Interviewer: The target is FliT, a flagellar biosynthesis protein from Enterobacteriaceae, possibly shown here as a single domain. It is known as a chaperone for the filament cap protein FliD. These are the two starting sequences.
Target: MSASFSSLQQWLLLRSVSQQMLRLASENKWDELVEGEMEYIRLVESLAQDPNPPGDPSTQSQIRELLHTIIDNENEVKRLLNIRMDELKVLIQNGNQQKTLTSTYSNLSGMLLVPDAPTAPQ
Starting binder: SPRARRRREQARRLAAFRRRVETLRRGGRISDEDAELLLRYVEPLEDIVGLMEEIDQLDAEERYERAQ

Computed backbone of the complex, before any changes:
């Protein structure tokens, strides 16, 4: 894979953006992650449109190393997104359990004997 | 919705990237090894777009449940 000067710089920028994406995911900044994804994928598309093949072995090696790092960052973002999905499922489940308990206890003798709302849905 | 349109565009651009890599491989413009590395690169991004779609749906559901 021969790289021009601009091609290597584009891969370096892509790595930098992938590191920022991982930071945003680690900080639970999901809306900012969505915004970062647009720029990231735009850069990916622009790399695919470059008609010049890479030719310098040293530059090819650097790009392959950047790709491996980028792949690792992306896989970690994917892992963090799966954790967020699980969090949301728990929050939804706890909200349903709270509503069920409240409805059940409202039907007993006209008195609520169990404390409302555990903190888990928060 | 703006988020749904954004995710469709992300998916379209990633599919275009994948098609480009396959075309370059078929034409002998990149090695099989480099093509496979680029496809390994794009696969997590495709998965991320799908996961973010699911998270958007769950987030909306969680907000609805919390408001009840």
């Amino acid at each position: 894979m021969s790289a021009s000067f601009s091609s290597l710089q584009q891969w370096l920028l892509l790595r930098s953006v992938s590191q920022q994406m991982l930071r945003l995911a680690s900080e639970n900044k999901w809306d900012e992650l969505v915004e970062g994804e647009m720029e990231y994928i735009r850069l990916v598309e622009s790399l695919a449109q470059d008609p010049n093949p890479p030719g310098d072995p040293s530059t090819q090696s650097q790009i392959r190393e950047l790709l491996h790092t980028i792949i690792d960052n992306e896989n970690e973002v994917k892992r963090l997104l799966n954790i967020r999905m699980d969090e949301l499922k728990v929050l939804i489940q706890n909200g349903n359990q709270q509503k069920t308990l409240t409805s059940t206890y409202s039907n007993l003798s006209g008195m609520l004997l169990v404390p409302d709302a555990p903190t888990a849905p928060q | 919705s703006p988020r749904a349109r954004r995710r469709r565009e992300q998916a379209r651009r990633l599919a275009a990237f994948r098609r480009r890599v396959e075309t370059l491989r078929r034409g002998g413009r990149i090695s099989d090894e480099d093509a496979e590395l680029l496809l390994r690169y794009v696969e997590p991004l495709e998965d991320i777009v799908g996961l973010m779609e699911e998270i958007d749906q769950l987030d909306a559901e969680e907000r609805y449940e919390r408001a009840q």
What does the site look like?

Designer: It is mostly helical and largely greasy. The target's Leu33, Val34, Tyr40, Ile41, Val44, Leu67, Ile70, Leu81, Met85 and Leu88 offer nonpolar surface, with charged residues such as Glu45, Glu74, Lys78, Arg84 and Lys99 among them. The binder is a 68-residue minibinder that lays two helices on this surface. Helix 2 makes most of the contacts.

Interviewer: How firm is the evidence?

Designer: All the structures and binding results discussed here are computed; none was measured in a laboratory. Each mutant is built on the reference, meaning the best design so far, and replaces it only by scoring above it.

Interviewer: Start with Leu45→Asp, on helix 2. What is at stake there?

Designer: Leu45 packs against the target's Tyr40 and Glu74. The replacement is predicted to weaken binding greatly. The model gives no trustworthy pose, so there are no new contacts to read. A likely reason is that Asp swaps a greasy side chain for a negative charge close to the target's Glu74, also negative.

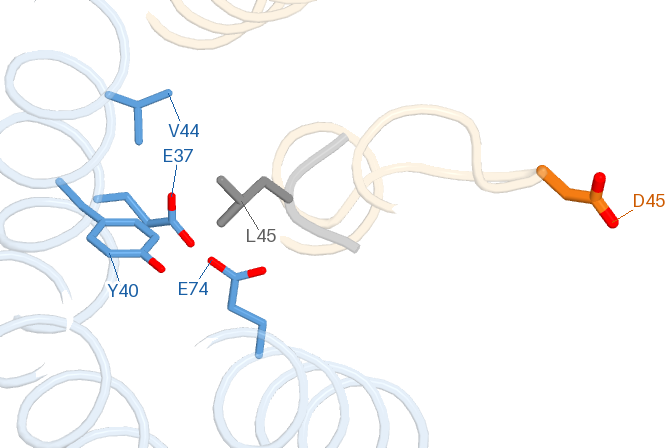
Leu45→Asp laid onto the earlier design's pose, with the old side chain gray, the new one orange and the target's Glu37, Tyr40, Val44 and Glu74 blue. Dashes in these pictures mark polar contacts in a single prediction; the description keeps to bonds found in a majority of the models.

Interviewer: And Leu45→Tyr, which keeps some greasy character but adds bulk?

Designer: The leucine's partners are again the target's Tyr40 and Glu74. This mutant scores below the reference, though not as drastically as the Asp one. Tyr45 packs on the target's Glu37, Tyr40 and Ile41, and its side chain hydrogen-bonds to the backbone of Glu37. Binder Arg7 also gains a salt bridge with Glu37. On paper that is more contact, so the contacts don't explain the drop.

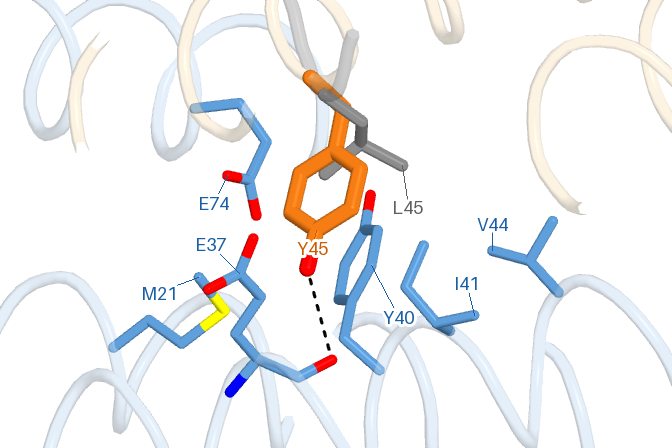
Leu45→Tyr beside the target's Glu37, Tyr40, Ile41 and Glu74.

Interviewer: Next is a double replacement, Arg13→Trp + Leu37→Thr, with one change on each helix.

Designer: Arg13 packs on the target's Ile41 and Glu45 and forms a salt bridge with Glu45. Leu37 packs on the target's Arg64 and Leu67. Together the changes are predicted to be highly damaging. Trp13 now touches only the target's Met38, while Thr37 keeps Leu67 but loses Arg64. Thr is smaller and more polar than Leu, which may contribute, but the pair can't be split into separate effects.

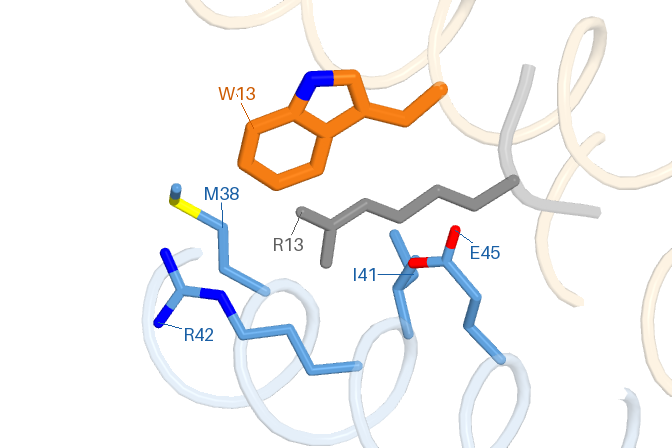
Arg13→Trp near the target's Met38, Ile41, Arg42 and Glu45.

Interviewer: Met52→Phe, on helix 2?

Designer: Met52 reaches the target's Leu33, Val34, Glu37 and Leu81. The replacement is predicted to be tolerated, with binding about level with the reference. Phe52 packs on the same four residues, probably because both side chains are large and nonpolar.

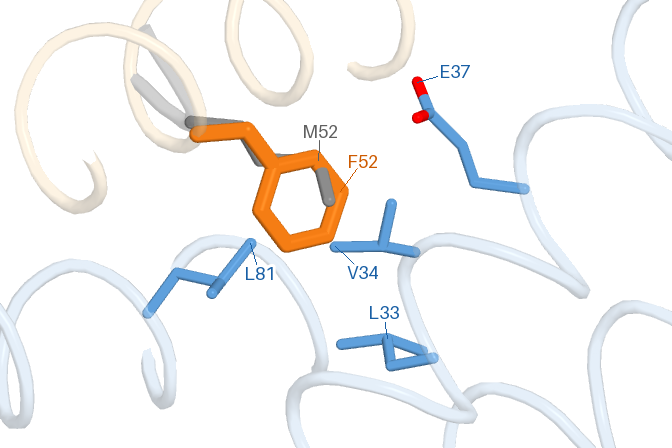
Met52→Phe among the target's Leu33, Val34, Glu37 and Leu81.

Interviewer: Farther along helix 2, Leu58→Phe is another greasy-for-greasy swap.

Designer: Leu58 sits against the target's Met85, Leu88 and Lys89. Here the modelled interface deteriorates badly. Phe58 finds no lasting contact with the target, and binder Arg3 loses its salt bridge with the target's Asp31. The bulkier ring perhaps doesn't fit where the leucine did.

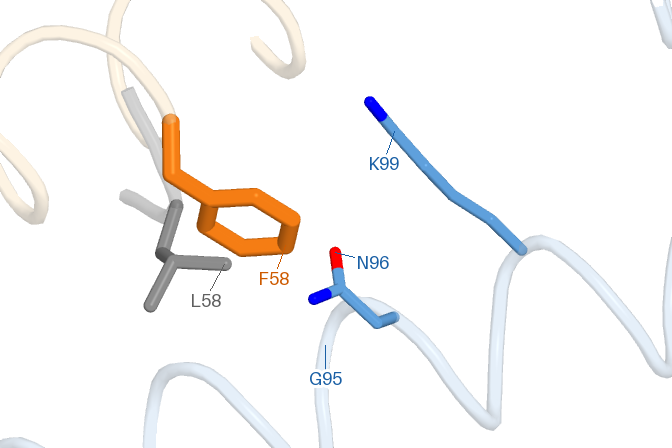
Leu58→Phe, with the old binder laid onto the new pose, near the target's Gly95, Asn96 and Lys99.

Interviewer: What about Asp59→Glu, which keeps the charge and lengthens the side chain?

Designer: Asp59 forms a salt bridge with the target's Arg84. The longer acid is predicted to strengthen binding, so this mutant becomes the reference. Glu59 keeps the salt bridge and also packs on the target's Leu88, contact its extra length plausibly allows. Elsewhere, binder Arg6 loses a salt bridge with the target's Glu35.

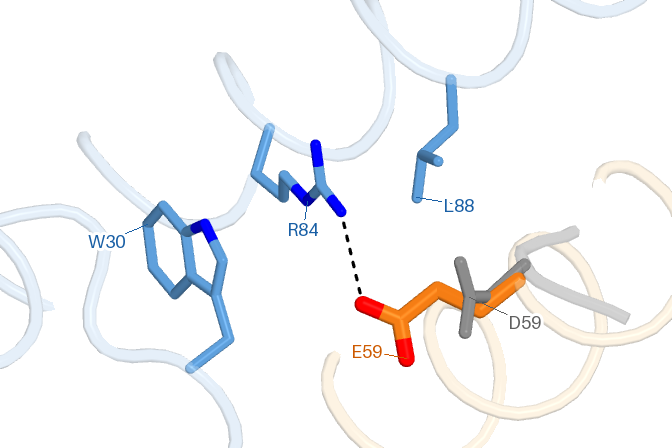
Asp59→Glu with the target's Arg84 and Leu88.

Interviewer: Now Asp47→Asn, which removes a charge at nearly constant size.

Designer: Asp47 packs on the target's Lys78 and pairs with it in a salt bridge. Losing the charge is predicted to be harmful. Asn47 still packs on Lys78, but the salt bridge is gone, the likely reason being that a neutral side chain can't form one. Binder Arg20 also loses its contacts with the target's Ala48, which may add to the cost.

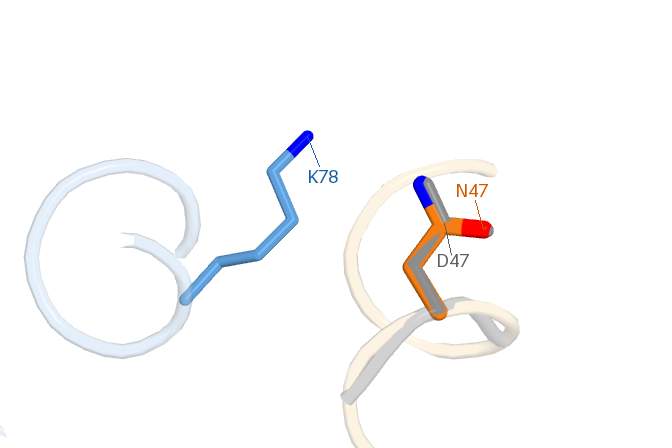
Asp47→Asn beside the target's Lys78.

Interviewer: Back to position 58, with Leu58→Asp.

Designer: The leucine's neighbors are still the target's Met85, Leu88 and Lys89. The mutant falls far below the reference in predicted binding, and again no reliable pose comes out. Putting a charge against the nonpolar Met85 and Leu88 is a reasonable suspect.

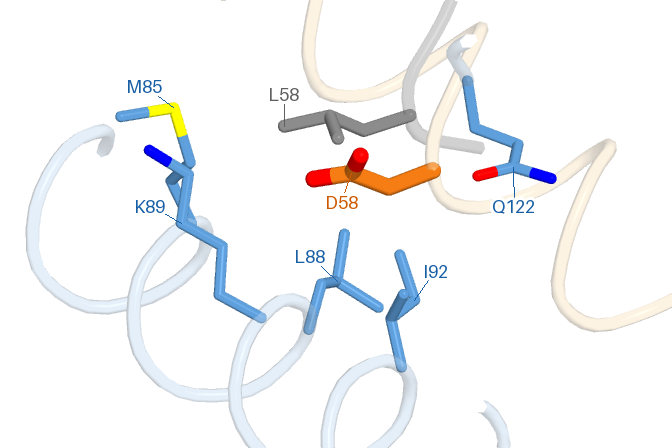
Leu58→Asp near the target's Met85, Leu88, Lys89 and Ile92.

Interviewer: Another pair, Leu37→Phe + Glu65→Tyr, both on helix 2.

Designer: Leu37 packs on the target's Arg64 and Leu67, and Glu65 makes a salt bridge with the target's Lys99. The pair is predicted to be severely damaging. Phe37 keeps both of its partners. Tyr65 packs on the target's Ile92, Gly95 and Asn96 but gives up the salt bridge. That loss may matter, yet the two changes came together and neither can be blamed alone.

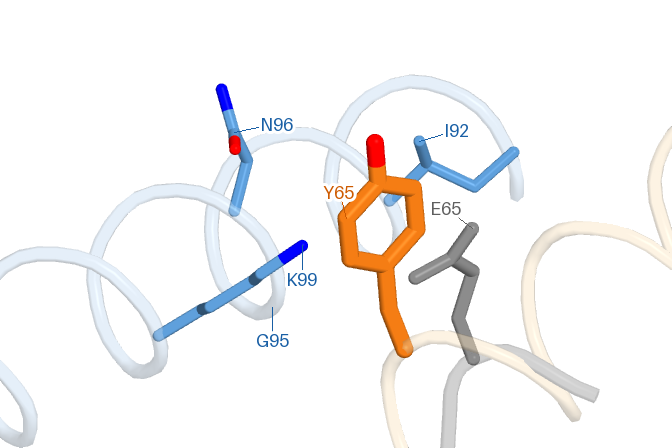
Glu65→Tyr with the target's Ile92, Gly95, Asn96 and Lys99.

Interviewer: On helix 1, Arg20→Phe trades a charge for an aromatic ring.

Designer: Arg20 packs on the target's Ala48, and its side chain hydrogen-bonds to that residue's backbone. Despite losing that bond, the mutant is predicted to be advantageous and becomes the reference. Phe20 packs on both Ala48 and Pro51 of the target, so nonpolar contact may suit this spot better than the arginine did.

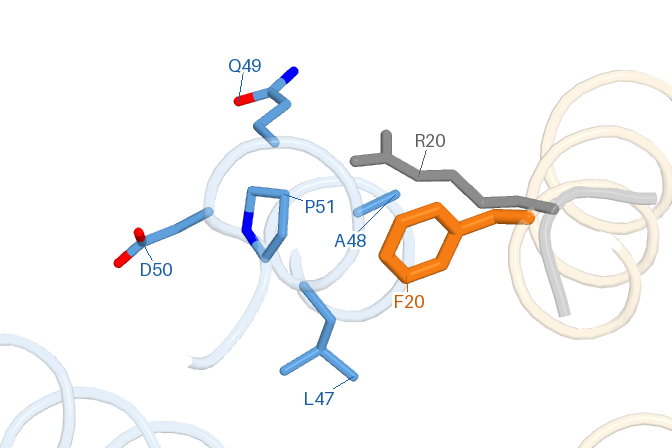
Arg20→Phe near the target's Leu47, Ala48 and Pro51.

Interviewer: Position 52 returns with Met52→Ala.

Designer: In the current reference, Met52 packs on the target's Leu33, Glu37 and Leu81. Cutting it back is predicted to weaken binding severely. Ala52 makes only a slight touch on the target's Val34. The short side chain probably leaves nonpolar surface uncovered.

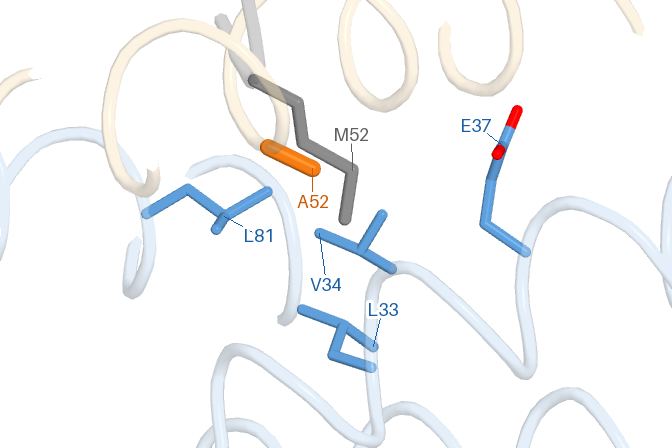
Met52→Ala beside the target's Leu33, Val34, Glu37 and Leu81.

Interviewer: Then Tyr41→Trp + Pro44→Val, neighbors on helix 2.

Designer: Tyr41 is a hub: it packs on the target's Trp11, Tyr40, Val44, Leu67, Ile70, Ile71 and Glu74, and hydrogen-bonds to Tyr40. Pro44 packs on Glu74. With both replaced, the modelled interface improves, and the double mutant is the new reference. Trp41 keeps the hydrogen bond and adds the target's Leu14 and Leu47, though it leaves Glu74. Val44 keeps Glu74 and adds Asn75. The larger Trp ring may help, but the gain belongs to the pair.

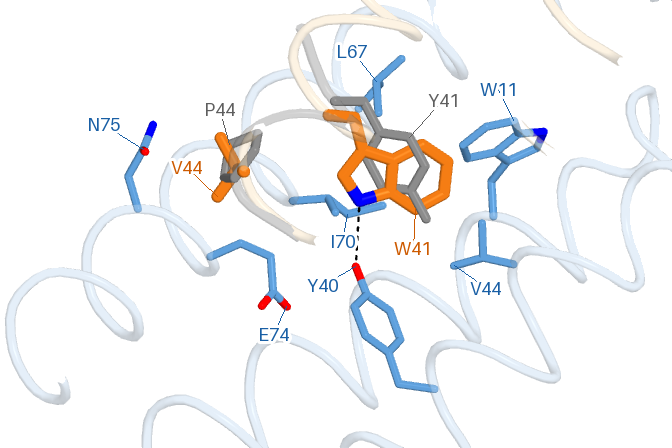
Tyr41→Trp + Pro44→Val among the target's Trp11, Tyr40, Val44, Leu67, Ile70, Glu74 and Asn75.

Interviewer: Arg29→Gln, in the loop between the helices?

Designer: Arg29 packs on the target's Pro53. Its replacement is predicted to be harmless, with no real change in binding. Gln29 has no steady contact with the target, so the arginine's contact seems to contribute little.

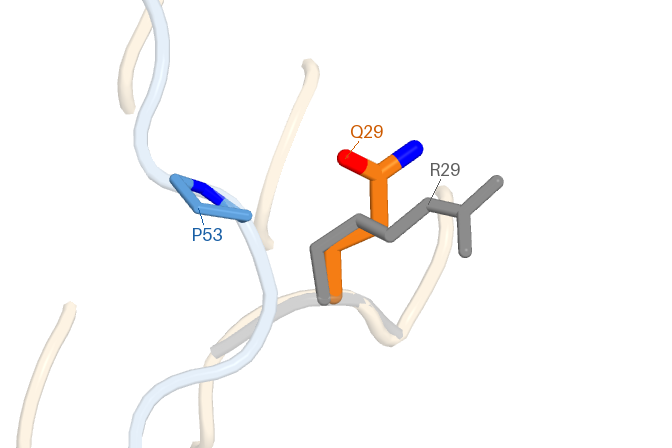
Arg29→Gln near the target's Pro53.

Interviewer: Arg40→His, on helix 2?

Designer: Arg40 only grazes the target's Ile71. The mutant scores level with the reference. His40 packs more fully on Ile71, but that earns no predicted gain.

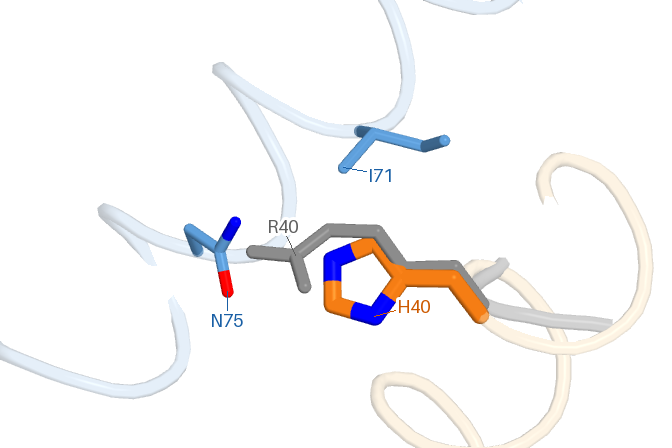
Arg40→His with the target's Ile71 and Asn75.

Interviewer: Position 13 again, alone this time: Arg13→Leu.

Designer: Arg13 now packs on the target's Ile41, Arg42 and Glu45. It has a salt bridge with Glu45 but also sits close to Arg42, which carries the same charge. The swap to Leu is predicted to be tolerated, leaving binding essentially unchanged. Leu13 packs on the same three residues. Losing the salt bridge may be offset by removing the like-charge clash.

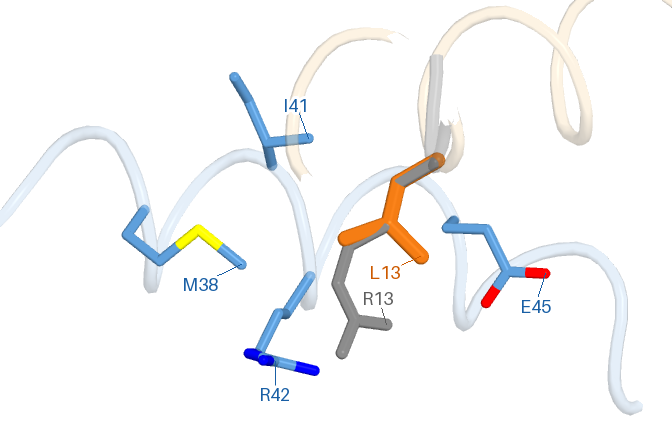
Arg13→Leu near the target's Met38, Ile41, Arg42 and Glu45.

Interviewer: And Arg13→Ala, which removes most of the side chain?

Designer: The arginine's contacts are the same as before: Ile41, Arg42 and Glu45 of the target. This replacement, too, is predicted to be neutral. Ala13 touches only Glu45. The same balance of lost attraction and lost repulsion could explain it.

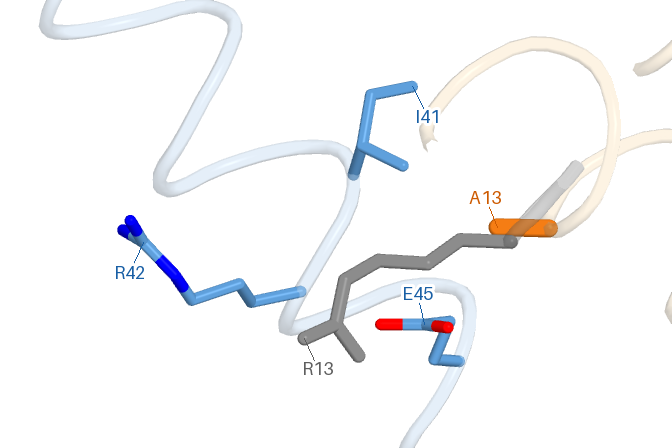
Arg13→Ala beside the target's Ile41, Arg42 and Glu45.

Interviewer: So which design comes out on top?

Designer: The one carrying Asp59→Glu, Arg20→Phe, Tyr41→Trp and Pro44→Val. It is predicted to bind far better than the start.
Best design: SPRARRRREQARRLAAFRRFVETLRRGGRISDEDAELLLRWVEVLEDIVGLMEEIDQLEAEERYERAQ

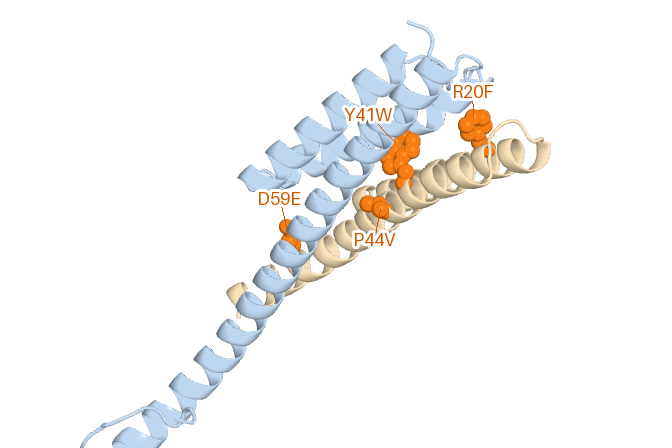
The whole final complex, with the target pale blue, the binder pale orange and the side chains that differ from the start as orange spheres.

Interviewer: What does this target want from a binder?

Designer: The predictions favor a greasy face on helix 2, with well-placed acids around it. Positions 45 and 58 favor leucine: Asp is heavily penalized at both, and aromatic replacements also lose. Position 52 needs a large nonpolar side chain, since Met and Phe score alike and Ala fails. Trp41 with Val44 is the favored pairing, though their shares are unknown.

Among the acids, Asp47 is worth keeping for the target's Lys78, and Glu is preferred over Asp at 59, facing Arg84. On helix 1, Phe20 is favored against Ala48 and Pro51.

Positions 13, 29 and 40 look permissive for the single changes tried. Leu37 and Glu65 are best left alone for now, with some doubt, because they changed only within damaging pairs. The things to avoid are charge in the greasy contacts, a shortened side chain at 52, and the assumption that more contacts mean better predicted binding: Tyr45 gained several and still lost ground.